The starting design is a helical minibinder of 84 residues, set against a ribosomal protein eL8/eL30/eS12/Gadd45 domain-containing protein from Halolactibacillus alkaliphilus.

Target: MSNEQKILNLVGLATRARCAVFGEDQILKTIRNKEAKLVLLASDIGANTGKTLTDKSIYYGIPCRTFVEEAQLSQAVGKSRRVAVAITDAGFAKKMLSLLD

Starting design: SNIEAAIEILKTYRDRIEDGHVLKRAIMALMERAEESGDERLAAEMERQFGGIEDLEFEDPKELAKLLKYAIDSAIKALERLLQ

Computed backbone of the complex, before any changes:
Amino acid sequence: MSNEQKILNLVGLATRARCAVFGEDQILKTIRNKEAKLVLLASDIGANTGKTLTDKSIYYGIPCRTFVEEAQLSQAVGKSRRVAVAITDAGFAKKMLSLLD
Amino acid sequence: SNIEAAIEILKTYRDRIEDGHVLKRAIMALMERAEESGDERLAAEMERQFGGIEDLEFEDPKELAKLLKYAIDSAIKALERLLQ
């Protein structure tokens, strides 16, 4: 199983465990209040949204990574049009980062 | 059915197991039993709901239990939809 697929499975599990936040405004809120432990961006995220999320993540010291396309991210969480996710649990975030880096 | 049995087992795990490491191992064992059963719909849904659980490593068993119990609630709802 590829690292990409392992990360997608963990995003799905984090979502079901109530440790995933979606939507640009809600993700920005978790970044500002330091609840976000990792921000994941789809590789085909729109340039403006991607830059906003990346810049705010850097400003508040939140790890931010890009990895798969929107279609794959959306499928992993059983939703549509998901271009970004904030992971709010440190245990999930640590494992995902070890597979990304 | 195998799906009904899995639902009842998951409810028992959620209600009776307080140690998250024990709960994680119980869920993994149930996933293995689902695959061995030959019930492809059940096995696929268990993998969809809990795939990646083997990679979770938490030091705090209470926090792991709390998170896994939320995941169990979601899995029960998904399995109930398969019965409809």

On the binder's third helix, R48 and Q49 make backbone hydrogen bonds with target R16. In the following loop, I53, D55, L56 and F58 cover target L10, L13, D89, G91, F92 and K95. From the fourth helix, L67, Y70, A71 and S74 rest on target R16 to C19 and F92.

All structures and binding outcomes here come from computation, with nothing measured at the bench. Each candidate alters the working design, the best so far, and changes always refer to binder residues.

## Candidate 1

Q49L+G52S+L67F alters the glutamine bonded to target R16, a loop glycine grazing target N9, L10 and L13, and the leucine on target C19 and F92. Predicted affinity falls sharply. No reliable pose emerges, so crowding by serine or phenylalanine is only a possibility.

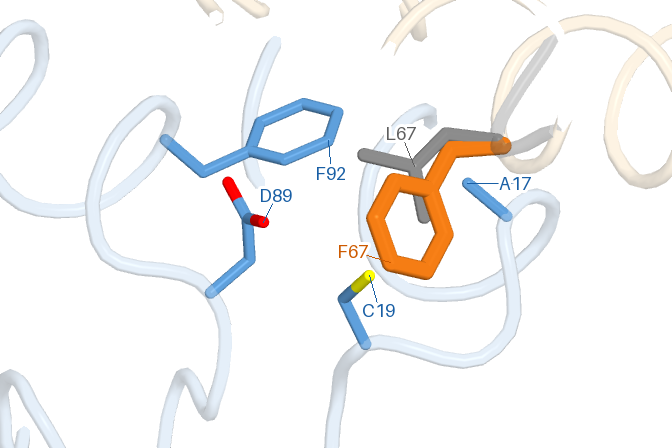
L67F overlaid on the earlier pose near target A17, C19, D89 and F92, with the old side chain gray, the new orange and the target blue. Throughout, dashed lines are the polar contacts of just the one model drawn; the text counts only contacts that most of the models share.

## Candidate 2

In Y70F+S74N, the original tyrosine lies on target A17 and R18, and the serine on target R16. Computed binding goes far down, leaving the binder's placement uncertain. The missing hydroxyl at 70 or the extra bulk at 74 could be responsible.

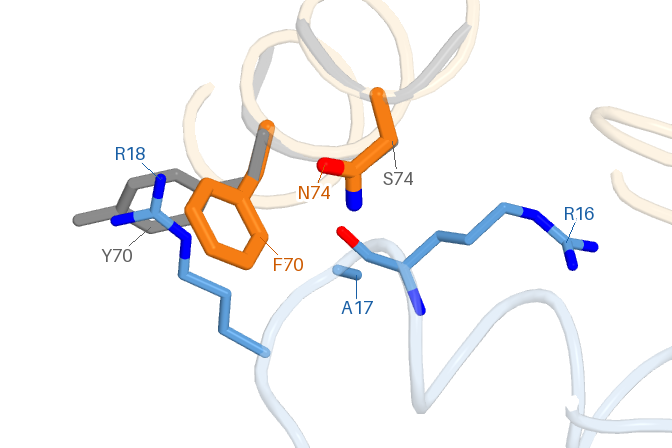
Y70F+S74N overlaid on the earlier pose beside target R16, A17 and R18.

## Candidate 3

R48H+F50M replaces an arginine bonded to target R16 and a phenylalanine brushing target L13 and R16. The candidate ranks far worse. H48 keeps the backbone hydrogen bond and M50 the light touch, so the contacts do not explain the loss.

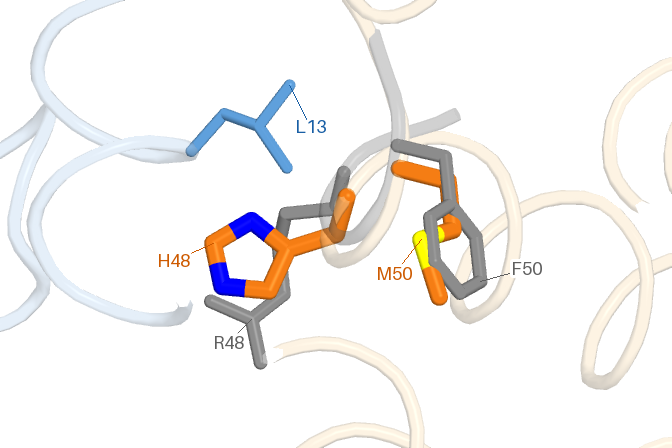
R48H+F50M with target L13.

## Candidate 4

Q49R+G52S+S74K changes two neighbors of target R16, along with the loop glycine. The combination is predicted to diminish binding greatly, and no dependable pose is found. Added positive charges may be repelled by that arginine, though G52S could also contribute.

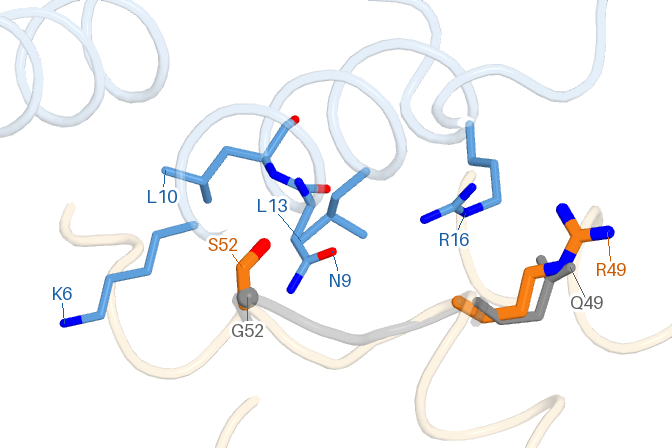
Q49R+G52S overlaid on the earlier pose near target K6, N9, L10, L13 and R16.

## Candidate 5

F58Y+S74A alters the ring on target D89, G91 and F92, and the serine against target R16. Predicted affinity rises, and this becomes the working design. Y58 hydrogen-bonds to D89 and still packs on D89 and G91, while A74 stays against R16. A hydroxyl suits a carboxylate neighbor, but either change could supply the gain.

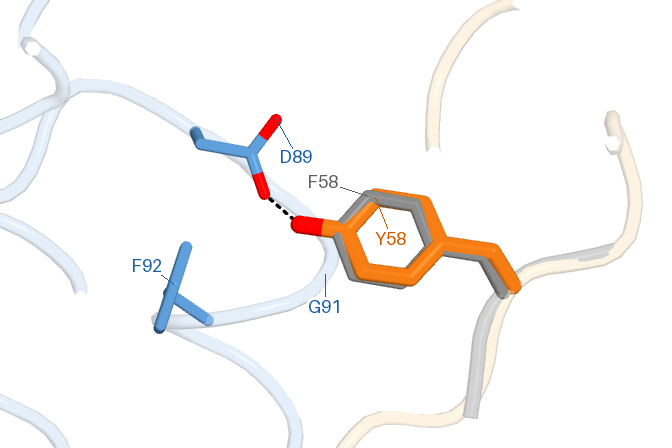
F58Y beside target D89, G91 and F92.

## Candidate 6

F50Y+Y58R+A71K replaces the tyrosine bonded to target D89 and two residues that skim target L13 and R16. It ranks much worse, with no trustworthy pose. Arginine gives up the flat ring at 58, and lysine may bring unwelcome charge near R16.

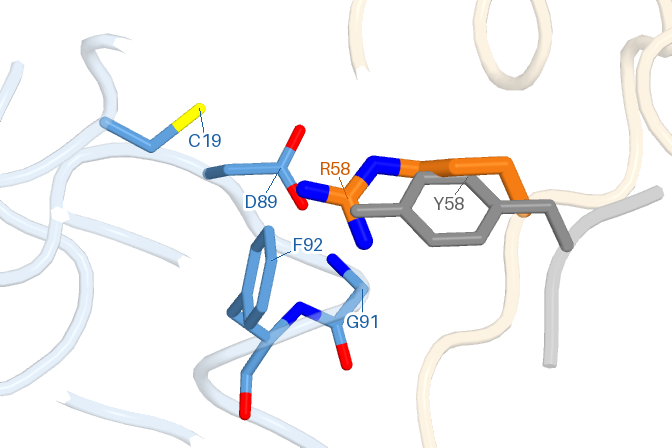
Y58R overlaid on the earlier pose near target C19, D89, G91 and F92.

## Candidate 7

G52N+L56I+Y58W reworks the loop at the glycine, the leucine on target L10, L13 and F92, and the tyrosine on target D89 and G91. Computed binding goes down steeply, and the pose is unresolved. The loop may not accommodate lost flexibility, earlier branching and a larger ring together.

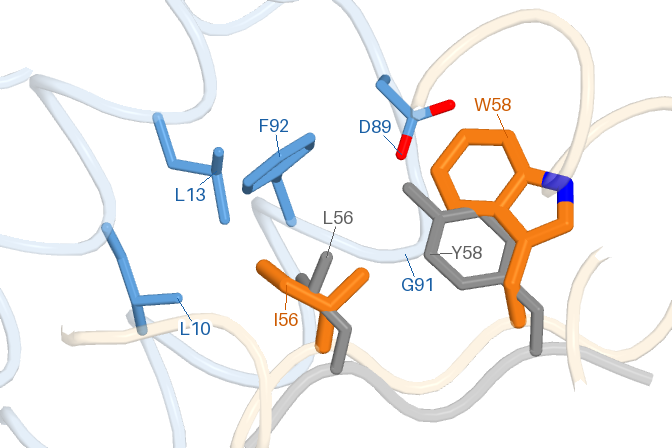
L56I+Y58W overlaid on the earlier pose near target L10, L13, D89, G91 and F92.

## Candidate 8

E54D+E57D+Y70E shortens two loop glutamates with no steady target contact and replaces the ring on target A17 and R18. Predicted affinity falls a long way. E70 keeps both neighbors and forms a salt bridge with R18, but binder L56 leaves target L10. An exposed charge pair may be a poor substitute for tyrosine.

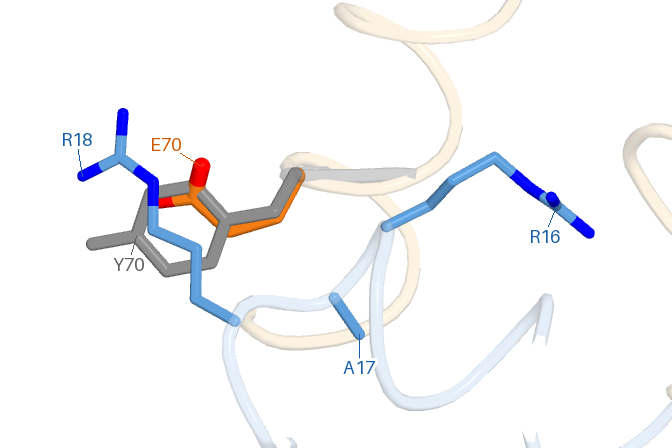
Y70E beside target R16, A17 and R18.

## Candidate 9

R48G+L56Y+Y58F alters the arginine at target R16, the leucine on target L10, L13 and F92, and the hydroxyl bonded to target D89. The result ranks far worse and cannot be placed with confidence. Glycine may loosen the third helix, or tyrosine may overfill the space at 56.

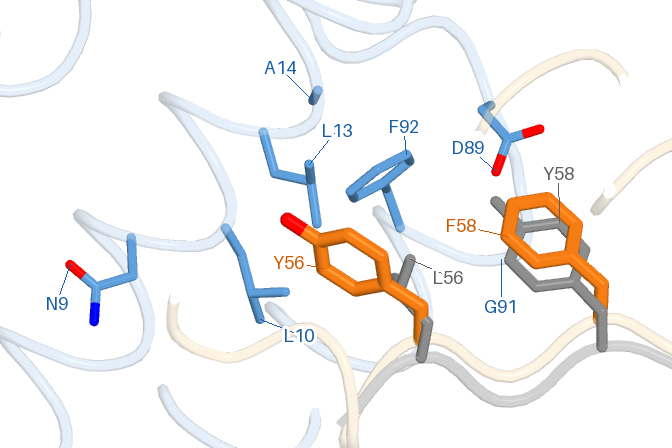
L56Y+Y58F overlaid on the earlier pose near target N9, L10, L13, A14, D89, G91 and F92.

## Candidate 10

D55Q+L67F changes the aspartate against target K95 and the leucine against target C19. The pair is predicted to diminish binding severely. Q55 adds contact with target K6 and L10, and F67 with target D89, while binder L56 loses L10. The larger side chains may be displacing useful packing.

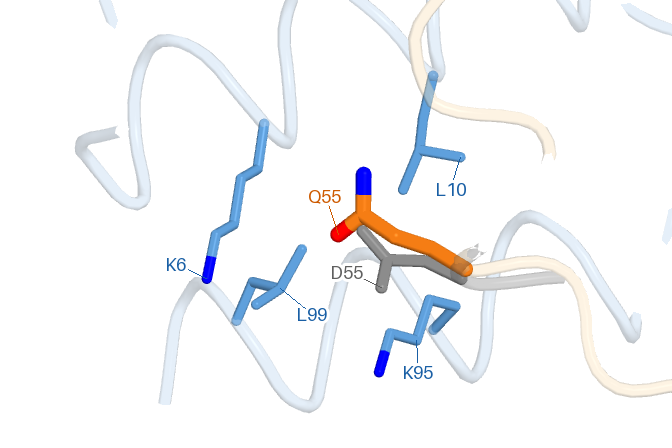
D55Q among target K6, L10, K95 and L99.

## Candidate 11

L67V+A74L shrinks the residue on target C19 and enlarges the one on target R16. Computed binding goes down heavily. V67 touches target F92 instead, L74 remains on R16, and binder L56 loses target L13. Redistributing bulk along this helix may disturb the neighboring loop.

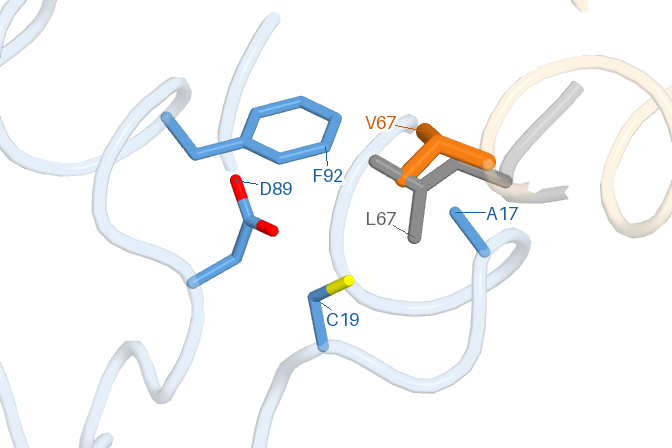
L67V near target A17, C19, D89 and F92.

## Candidate 12

E35R+D55E+Y58F combines a second-helix position lacking steady target contact, the aspartate on target K95 and the tyrosine bonded to target D89. Predicted affinity holds about level, and the working design stays. E55 forms a salt bridge with K95 and reaches target K6 and L10. F58 loses the hydrogen bond but packs on target F92, as does binder L67. Gains and losses may cancel, or the hydroxyl may matter little.

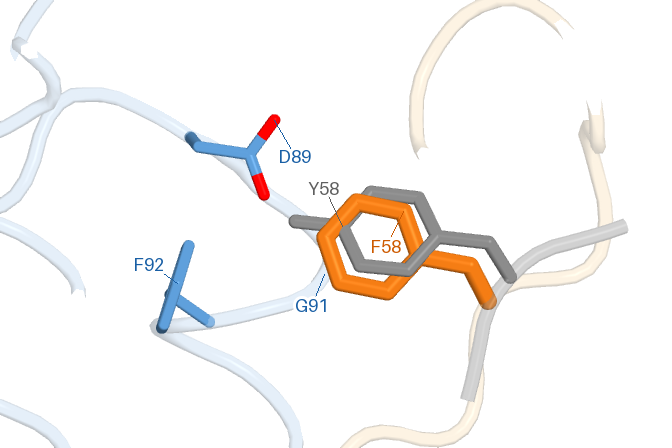
Y58F beside target D89, G91 and F92.

## Candidate 13

Y13F+D55L+E59D alters the aspartate on target K95 and two binder residues without lasting target contact. This candidate ranks far better and is carried forward. L55 packs on target K6 and L10, and binder E57 now forms a salt bridge with K95. Leucine suits L10 and the nonpolar stem of K6, but the other changes could help by settling the fold.

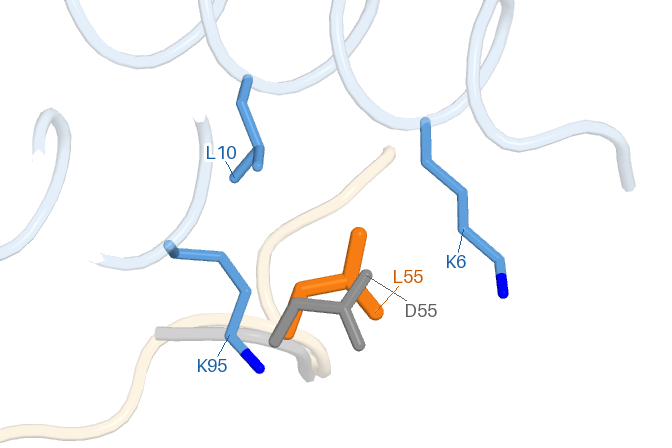
D55L among target K6, L10 and K95.

## Candidate 14

E4K+L56M+E63H replaces two glutamates that have no steady target partner and the leucine on target L10, L13 and F92. Computed binding goes up, making this the working design. M56 keeps L13 and F92, H63 hydrogen-bonds to target D89, and binder L67 shifts from target C19 to F92. Exchanging an acid for a hydrogen-bond donor near D89 plausibly helps, as might methionine's flexibility.

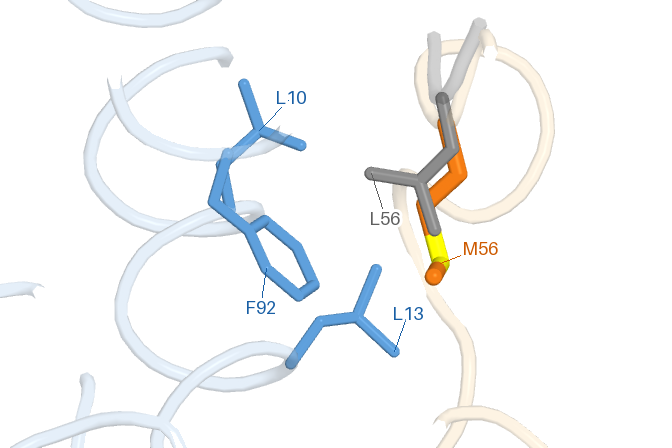
L56M against target L10, L13 and F92.

## Candidate 15

Q49E+L55Q+L67M changes the glutamine at target R16, the leucine on target K6 and L10, and the leucine now on target A17 and F92. Predicted affinity falls. E49 adds a salt bridge with R16 and M67 reaches target C19. Q55 extends to target K95, whose bridge with binder E57 disappears. The new contacts may not repay the disruption.

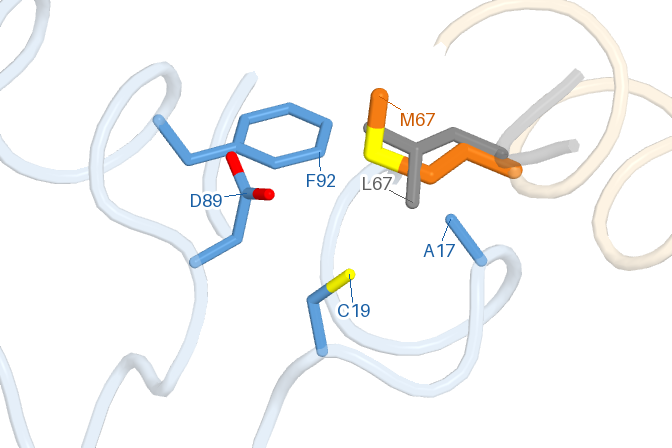
L67M near target A17, C19, D89 and F92.

## Candidate 16

Q49W+G51Q+Y58L alters the glutamine at target R16, a glycine grazing target N9 and L13, and the tyrosine bonded to target D89 and the F92 backbone. It ranks much worse. W49 packs on R16 and Q51 on N9, but binder R48 and A74 lose R16, and L58 retains only target G91. Weakened anchoring at both ends of the site is a likely cause.

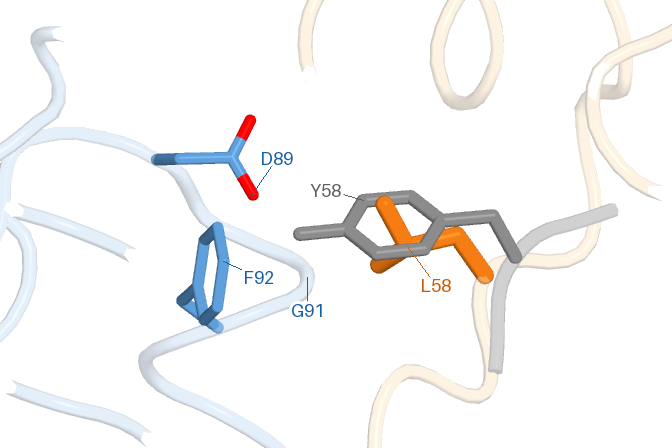
Y58L beside target D89, G91 and F92.

## Candidate 17

K24A+A44D+L55D changes two helix positions without steady target contact and the leucine on target K6 and L10. Computed binding is essentially unchanged, so the working design stands. D55 touches target L10 and K95, and binder E57 packs on K95. Unless the other changes compensate, leucine at 55 is not essential.

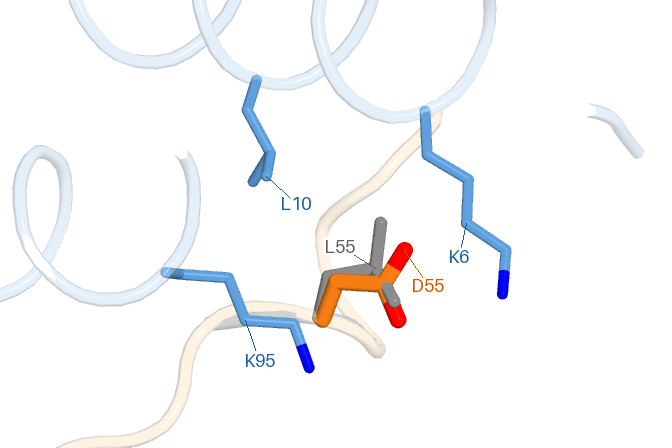
L55D among target K6, L10 and K95.

## The final design and its interface

Candidate 14 is the best overall, ranking far better than the start with a confidently predicted interface. It carries E4K+Y13F+D55L+L56M+F58Y+E59D+E63H+S74A.

Final design: SNIKAAIEILKTFRDRIEDGHVLKRAIMALMERAEESGDERLAAEMERQFGGIELMEYDDPKHLAKLLKYAIDAAIKALERLLQ

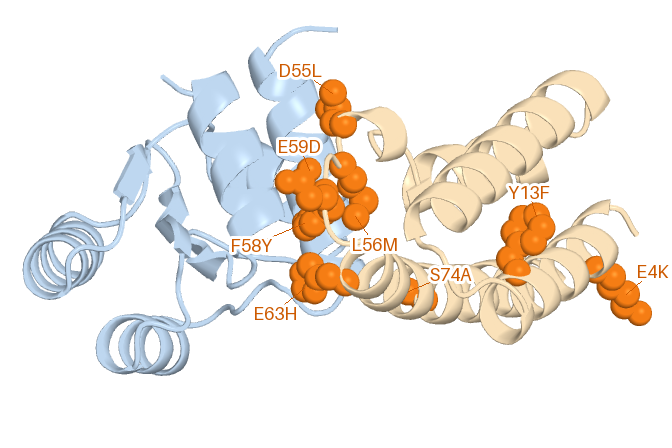
The final complex, with the target pale blue, the binder pale orange and side chains differing from the start as orange spheres.

Because changes always come in groups, these preferences are inferences. The predictions favor leucine or methionine at binder 56 over target L13 and F92, leucine at 67, and phenylalanine or tyrosine at 58 against target G91. Target D89 accepts hydrogen bonds from binder Y58 and H63. Position 55 is more forgiving, taking leucine or an acid, while binder E57 can pair with target K95.

Around target R16 to R18, the predictions favor keeping binder R48, Q49 and Y70, with a small residue at 74. They argue against replacing G52, putting bulk at 74, resizing L67 or adding positive charge beside target R16. A new salt bridge is no assurance of higher predicted affinity when the surrounding contacts suffer.